The target is the ATP phosphoribosyltransferase regulatory subunit from Bacillales.

Target sequence: MNSGLKEAETFEQVVNTLSNSFSTYGFQRITTPAFERYDLYCKVTSSVNRKEMVKVIDPSGDVLVLRPDVTIPITQELSHAHRKLTSEHRFYYIQEVFRRSSDPTEKIERTQAGIEYFCKRSPDVDAETIFLALETMRDLEFNDIKIEIGHTAFFQEMMSQLPLTELQSDQLKVCIQAKNSVEIGELLSNVEADDAVKHAITQIPHLYGKPEEVLKRAEEISTTSRMEETLSYIKEVCSRLKEIDEHLVLDFGLINRMDYYSGILFQGYVGRFGKPVIMGGRYDQLGVEFGADLPAIGFACEIESLVKASDNQKQKEDV

Starting minibinder: MSRHEEIKELGAKLHKKYEARDPKQAKEIFDKMMKAMNKARAEGAPSVELLVNLRDARRALKKLR

Computed backbone of the complex, before any changes:
Amino acid sequence: MNSGLKEAETFEQVVNTLSNSFSTYGFQRITTPAFERYDLYCKVTSSVNRKEMVKVIDPSGDVLVLRPDVTIPITQELSHAHRKLTSEHRFYYIQEVFRRSSDPTEKIERTQAGIEYFCKRSPDVDAETIFLALETMRDLEFNDIKIEIGHTAFFQEMMSQLPLTELQSDQLKVCIQAKNSVEIGELLSNVEADDAVKHAITQIPHLYGKPEEVLKRAEEISTTSRMEETLSYIKEVCSRLKEIDEHLVLDFGLINRMDYYSGILFQGYVGRFGKPVIMGGRYDQLGVEFGADLPAIGFACEIESLVKASDNQKQKEDV
Amino acid sequence: MSRHEEIKELGAKLHKKYEARDPKQAKEIFDKMMKAMNKARAEGAPSVELLVNLRDARRALKKLR
């Protein structure tokens, strides 16, 4: 009883803080329907596994889903009004999402808060979004904040130089996430490719740390002009974030769970919580699936995770 | 005066009202900063430096409450 009431008060405090923060930075609140057509998610490469979707048969016999995310419906809605951007759009949301987790201890219903920032791609827009992610965690009074930043194009360009099957590509991604350089080497020993490219890929697990140091190492292993252009872009983003440099970590092994990310991606960590509390990235290609050119970047967090991280931090400070 | 300079000057004025412990005037200046920032966003170019100014002003106002 008392712990449930305390959680409800903390939950509401988090909601109010996020709403005030996002509004301060120019974002307007929107909502999307709880029930969405299943076909919306079938058309789109998505972070949500179809087995995880909560499906409902409506009175007409149509298949609906309880929304498993908010980014896809927002992008679809904007595409109805715009074939391409003529001005920026800044949206935020705080609503439930519904996914059946493989972890049976996690609730199907989670409250997600996030921003969706539709604007021409630039290092300024990416830096602003990362800064806002940090400030979101600071407005919630978290300590020891870390933002891990990666980029899909650097990894994608290296992978494009290898004659991999889909199975081999998936295996390599798993090895990179596990930071298993030995297994990466074994997988690549059977692949006919330039030794410089194979070496570059074995180094991805080591491209983690302070931005300046990681960028130097990444430059040393770059094999294409596109990789060099990607590093130059990341430098531009980091240079704009000098005020928060001590919070930044580059991780070129950061691989997103959402297939629609293309470009900058990032995760935020607080204290000793052990899981990211914010996840975000650029998704310029999602609008194309709806016939529109809608470059965008955003991030999301789950309120329940923020409440748990807040409670965890308070318990340690009391000790 | 550029919009960048306007926002920075409003931030400095707000910090003076914070030091004088004048929450009413600090709030009025913050509201002016918000209007200027909204216009800057409509022009499509807020920098992280401007966001830091807004952040610092917001935090100063919060401490007066």

Every structure and every effect on binding described here comes from computer prediction, not from measurement.

## Mutant 1: R41I

Problem: The starting design is the first baseline. Its Arg41, in helix 2, hydrogen-bonds to the backbone of target Thr24 and Tyr25 and lies against Tyr25, Gly26 and the like-charged Arg90. What does R41I do?

Solution: By the model, the mutant is less likely to bind. Ile41 rests against target Glu88 and Arg90 but cannot make the backbone hydrogen bonds, which here seem worth more than relief from charge repulsion.

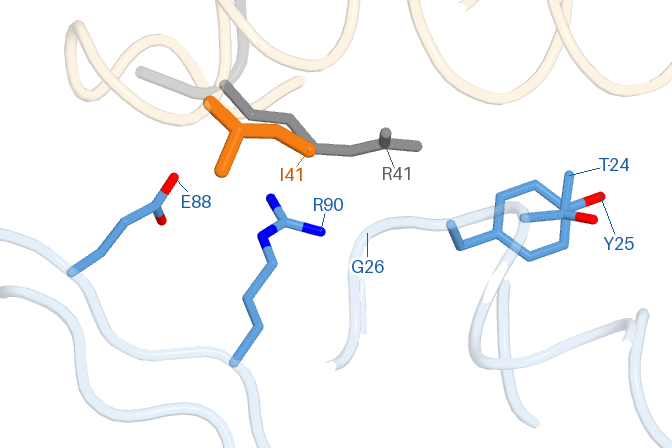
R41I near target Thr24, Tyr25 and Arg90, with the old side chain gray, the new one orange and target residues blue. Only one of the repeated predictions is pictured each time, with dashes for its possible hydrogen bonds; the discussion ignores those that don't recur across predictions.

## Mutant 2: R41N

Problem: Can a polar asparagine, in R41N, stand in for Arg41 at the target backbone?

Solution: Binding is again predicted to be less likely. Asn41 touches target Glu88 and Arg90 and hydrogen-bonds to Arg90, but is probably too short to reach Thr24 and Tyr25.

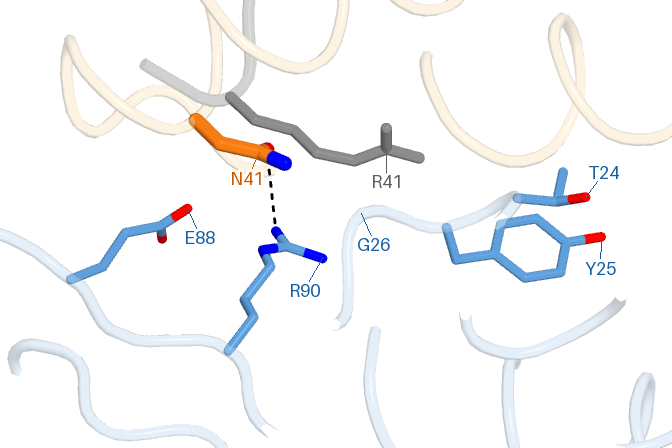
R41N with target Thr24, Tyr25, Glu88 and Arg90.

## Mutant 3: V48A

Problem: Binder Val48, in helix 3, sits against target Ala127 and Phe131. What follows from trimming it with V48A?

Solution: The model rates the mutant less likely to bind and finds no reliable pose for it. Alanine may leave this hydrophobic spot underfilled.

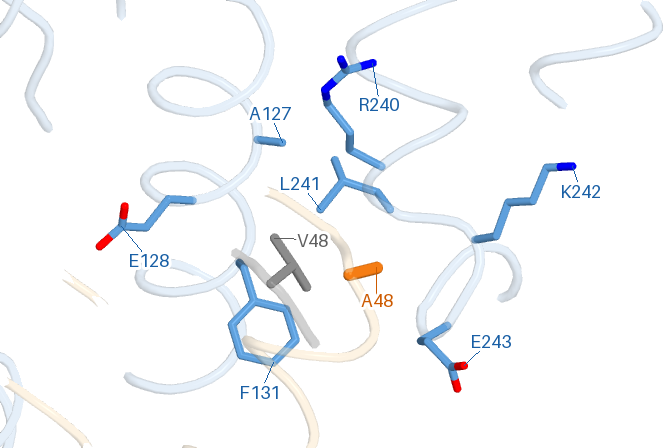
V48A with target Ala127, Glu128 and Phe131.

## Mutant 4: R41Q

Problem: Glutamine is longer than asparagine and also uncharged. How does R41Q compare with the baseline, whose Arg41 bonds to target Thr24 and Tyr25?

Solution: This mutant is less likely to bind, by the model. Its placement is too uncertain to show contacts, though glutamine may also lack arginine's reach.

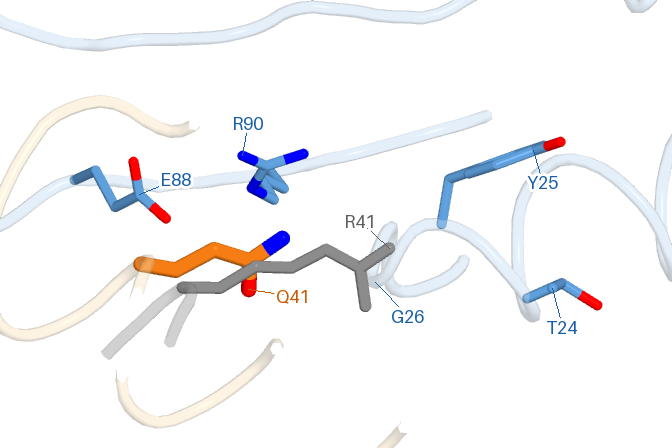
R41Q with target Thr24, Tyr25 and Arg90.

## Mutant 5: P46T

Problem: Binder Pro46, in the loop before helix 3, touches target Glu128. What is the effect of P46T?

Solution: The model finds the mutant far more likely to bind, and it becomes the baseline. Thr46 hydrogen-bonds to Glu128. Proline has no donor to offer a carboxylate, so the new bond plausibly explains the gain, perhaps helped by a less constrained loop.

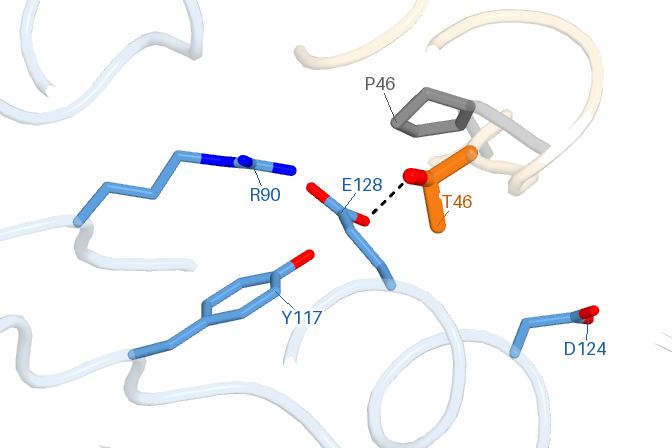
P46T with target Arg90, Asp124 and Glu128.

## Mutant 6: R58Y

Problem: Binder Arg58, in helix 3, lies along target Ser21 and Thr24 and forms a salt bridge with Asp139. Does an aromatic ring, R58Y, suit this site?

Solution: Predicted binding is less likely than for the baseline. Tyr58 keeps only the Thr24 contact, and the ring apparently cannot make up for the lost charge pair.

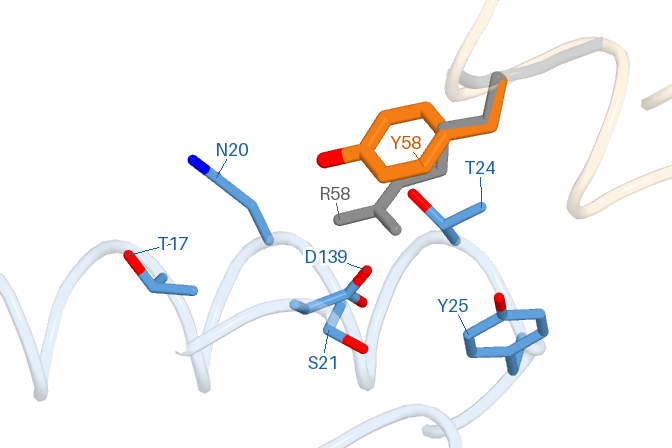
R58Y with target Ser21, Thr24 and Asp139.

## Mutant 7: V48L

Problem: In the baseline, Val48 meets target Ala127, Glu128 and Phe131. What happens when V48L enlarges it?

Solution: The swap makes binding far less likely in the model. Leu48 keeps Phe131 and reaches Leu241, but leaves Ala127 and Glu128. Together with the alanine result, this suggests a site that is particular about size and shape.

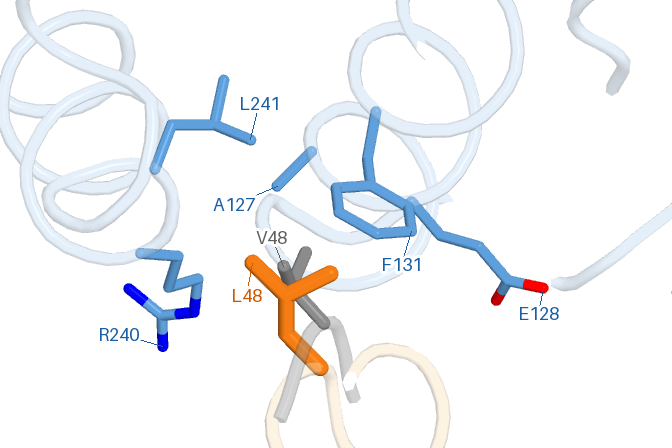
V48L with target Ala127, Phe131 and Leu241.

## Mutant 8: R41K

Problem: Arg41 now hydrogen-bonds to the backbone of target Tyr25 and touches Tyr25, Gly26 and Arg90. How does the charge-preserving R41K fare?

Solution: By the model, this mutant is far less likely to bind. Lys41 loses those contacts yet stays near the positive Arg90. Elsewhere, binder Ser47 gains hydrogen bonds to target Asp124 and Glu128, while binder Met34 leaves Thr24 and binder Arg55 leaves Phe131. Lysine seems to keep arginine's repulsion without its benefits.

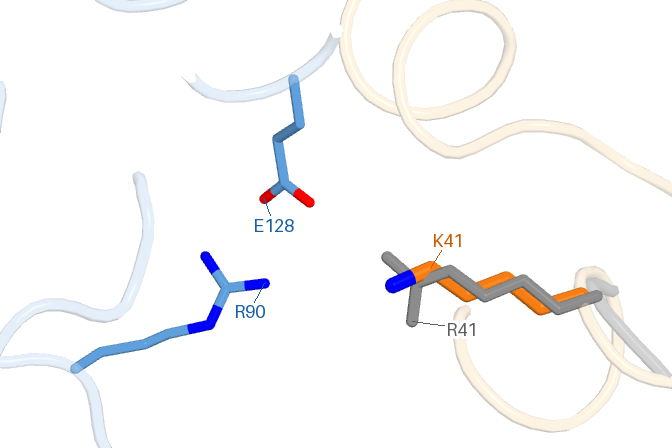
R41K with target Arg90 and Glu128, the old binder laid onto the new pose.

## Mutant 9: R41Q and R55H

Problem: Binder Arg55, in helix 3, rests on target Phe131 and forms salt bridges with Glu135 and Glu243. What if R55H is combined with R41Q, which replaces the arginine bonded to target Tyr25?

Solution: The pair leaves the binder far less likely to bind, by the model, and no trustworthy pose emerges. A short, mostly neutral histidine would struggle to keep the salt bridges. However, R41Q was already unfavorable in the starting design, so the share due to R55H is unknown.

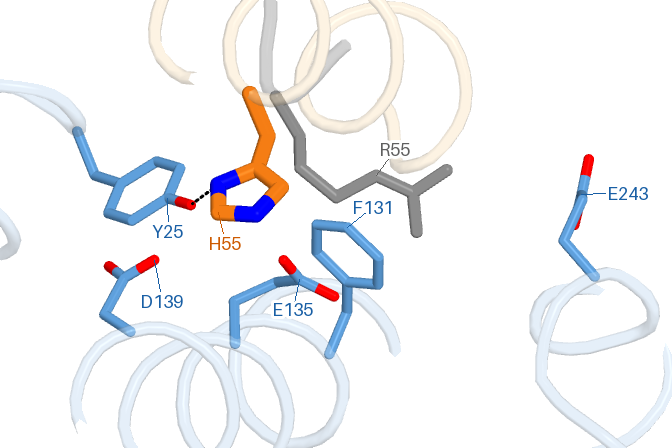
R55H with target Phe131, Glu135 and Glu243.

## Mutant 10: L54A

Problem: Binder Leu54, in helix 3, covers target Thr24 and Tyr25. What does shortening it with L54A do?

Solution: Binding becomes far less likely, according to the model, which cannot place the mutant with confidence. A methyl group probably cannot replace leucine's hydrophobic contact with the Tyr25 ring.

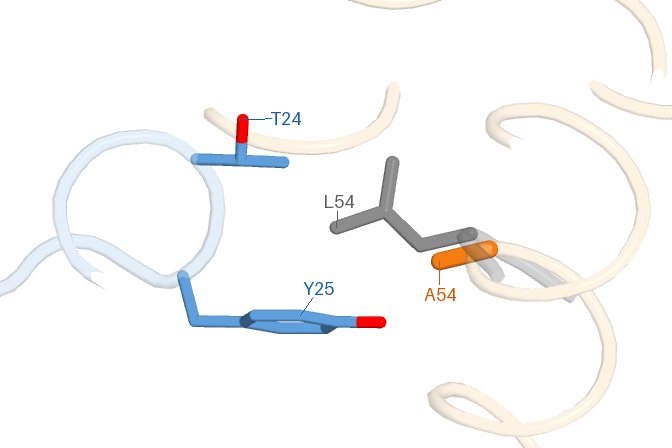
L54A with target Thr24 and Tyr25.

## Mutant 11: K27Q and M37F

Problem: Neither Lys27 nor Met37, both in binder helix 2, touches the target consistently. What comes of making K27Q and M37F together?

Solution: The double mutant is more likely to bind, by the model, and both swaps enter the baseline. Gln27 still has no steady contact, while Phe37 settles against target Tyr25 and binder Arg41 stops packing there. The aromatic contact is a plausible cause, but neither swap is tested alone.

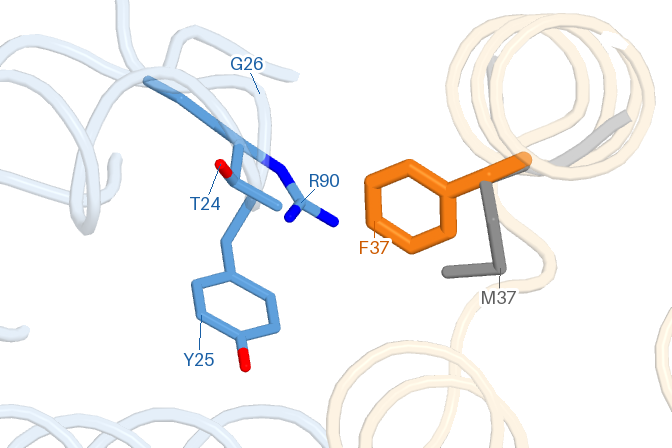
M37F with target Thr24, Tyr25 and Gly26.

## Mutant 12: L51K

Problem: Binder Leu51, in helix 3, sits among target Tyr25, Glu128, Phe131 and Leu132. Does L51K, a positive charge near Glu128, suit this place?

Solution: The model judges the mutant far less likely to bind and gives no dependable pose. The surroundings are mostly hydrophobic, so burying a charge probably costs more than any pairing with Glu128 returns.

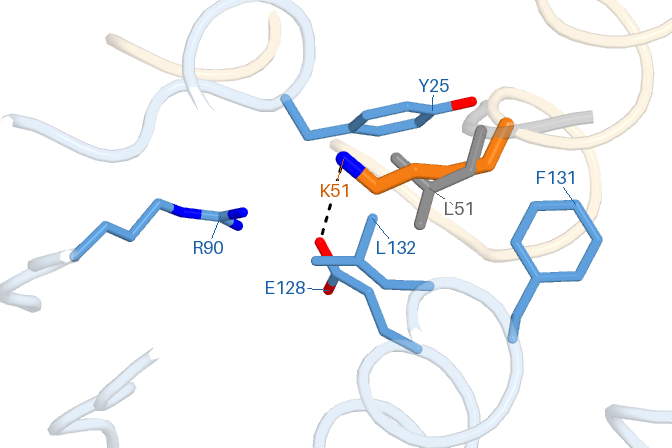
L51K with target Tyr25, Glu128, Phe131 and Leu132.

## Mutant 13: R41I

Problem: In the present baseline, Arg41 touches target Gly26 and the like-charged Arg90. What does R41I do in this setting?

Solution: This time the mutant is more likely to bind, by the model, and it becomes the baseline. Ile41 leans on Arg90 without repelling it, and binder Arg58 gains a hydrogen bond to target Asn20. Arg41 had already lost its backbone hydrogen bonds, and Phe37 now covers Tyr25, so removing the arginine probably sacrifices little. The same swap can thus have opposite effects in different backgrounds.

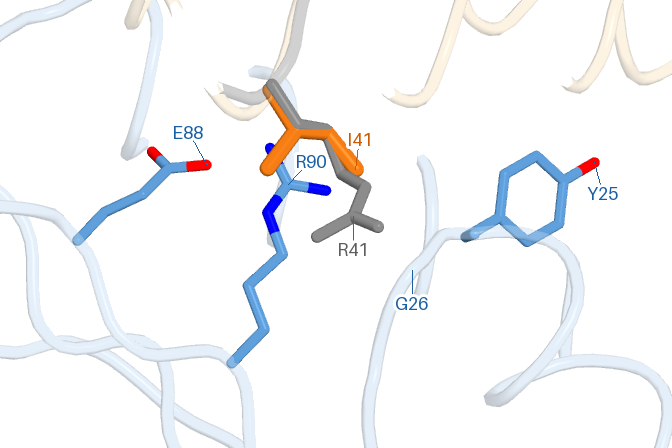
R41I with target Tyr25, Gly26 and Arg90.

## Mutant 14: V48K

Problem: Binder Val48 still meets target Ala127, Glu128 and Phe131. How does the long, charged side chain of V48K fare?

Solution: In the model, binding is far less likely, and the pose is unresolved. Lysine is presumably too long and polar for a site where alanine and leucine also fall short of valine.

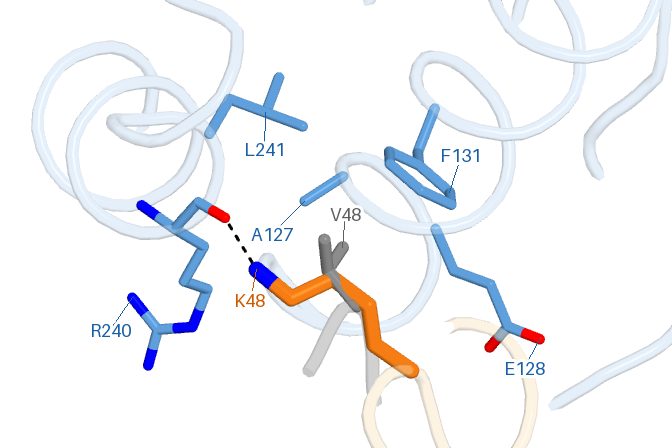
V48K with target Ala127, Glu128 and Phe131.

## What the target wants

The best design is mutant 13, carrying K27Q, M37F, R41I and P46T. By the model, it is far more likely to bind than the starting design, and its interface is predicted with confidence.

Final sequence: MSRHEEIKELGAKLHKKYEARDPKQAQEIFDKMMKAFNKAIAEGATSVELLVNLRDARRALKKLR

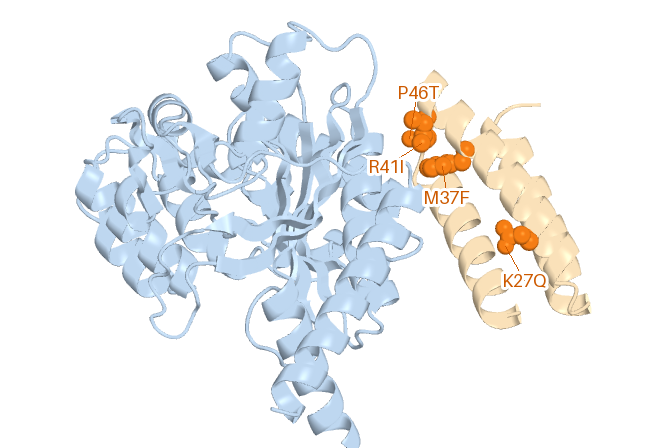
The final complex, with the target pale blue, the binder pale orange and side chains that differ from the start as orange spheres.

The predictions favor a hydrophobic core on binder helix 3: valine at 48 against target Ala127 and Phe131, leucine at 51 between Tyr25 and Phe131, and leucine at 54 on Tyr25. Phe37 adds to the cover on Tyr25, though its benefit is seen only alongside K27Q. In the binder's loop, they favor a hydrogen-bonding threonine at 46, which in the final design engages target Glu128 and Arg90.

Beside the core, binder Arg55, Arg58 and Arg59 pair with the acidic patch of target Glu135, Asp139 and Glu243, although only Arg58 is tested alone. At binder position 41, the predictions favor arginine while it bonds to the target backbone, and isoleucine once those bonds are gone and Phe37 is present.

They disfavor lysine at binder positions 41, 48 and 51, asparagine or glutamine at 41, shrinking or enlarging Val48, trimming Leu54, and trading the salt bridge of Arg58 for a tyrosine ring.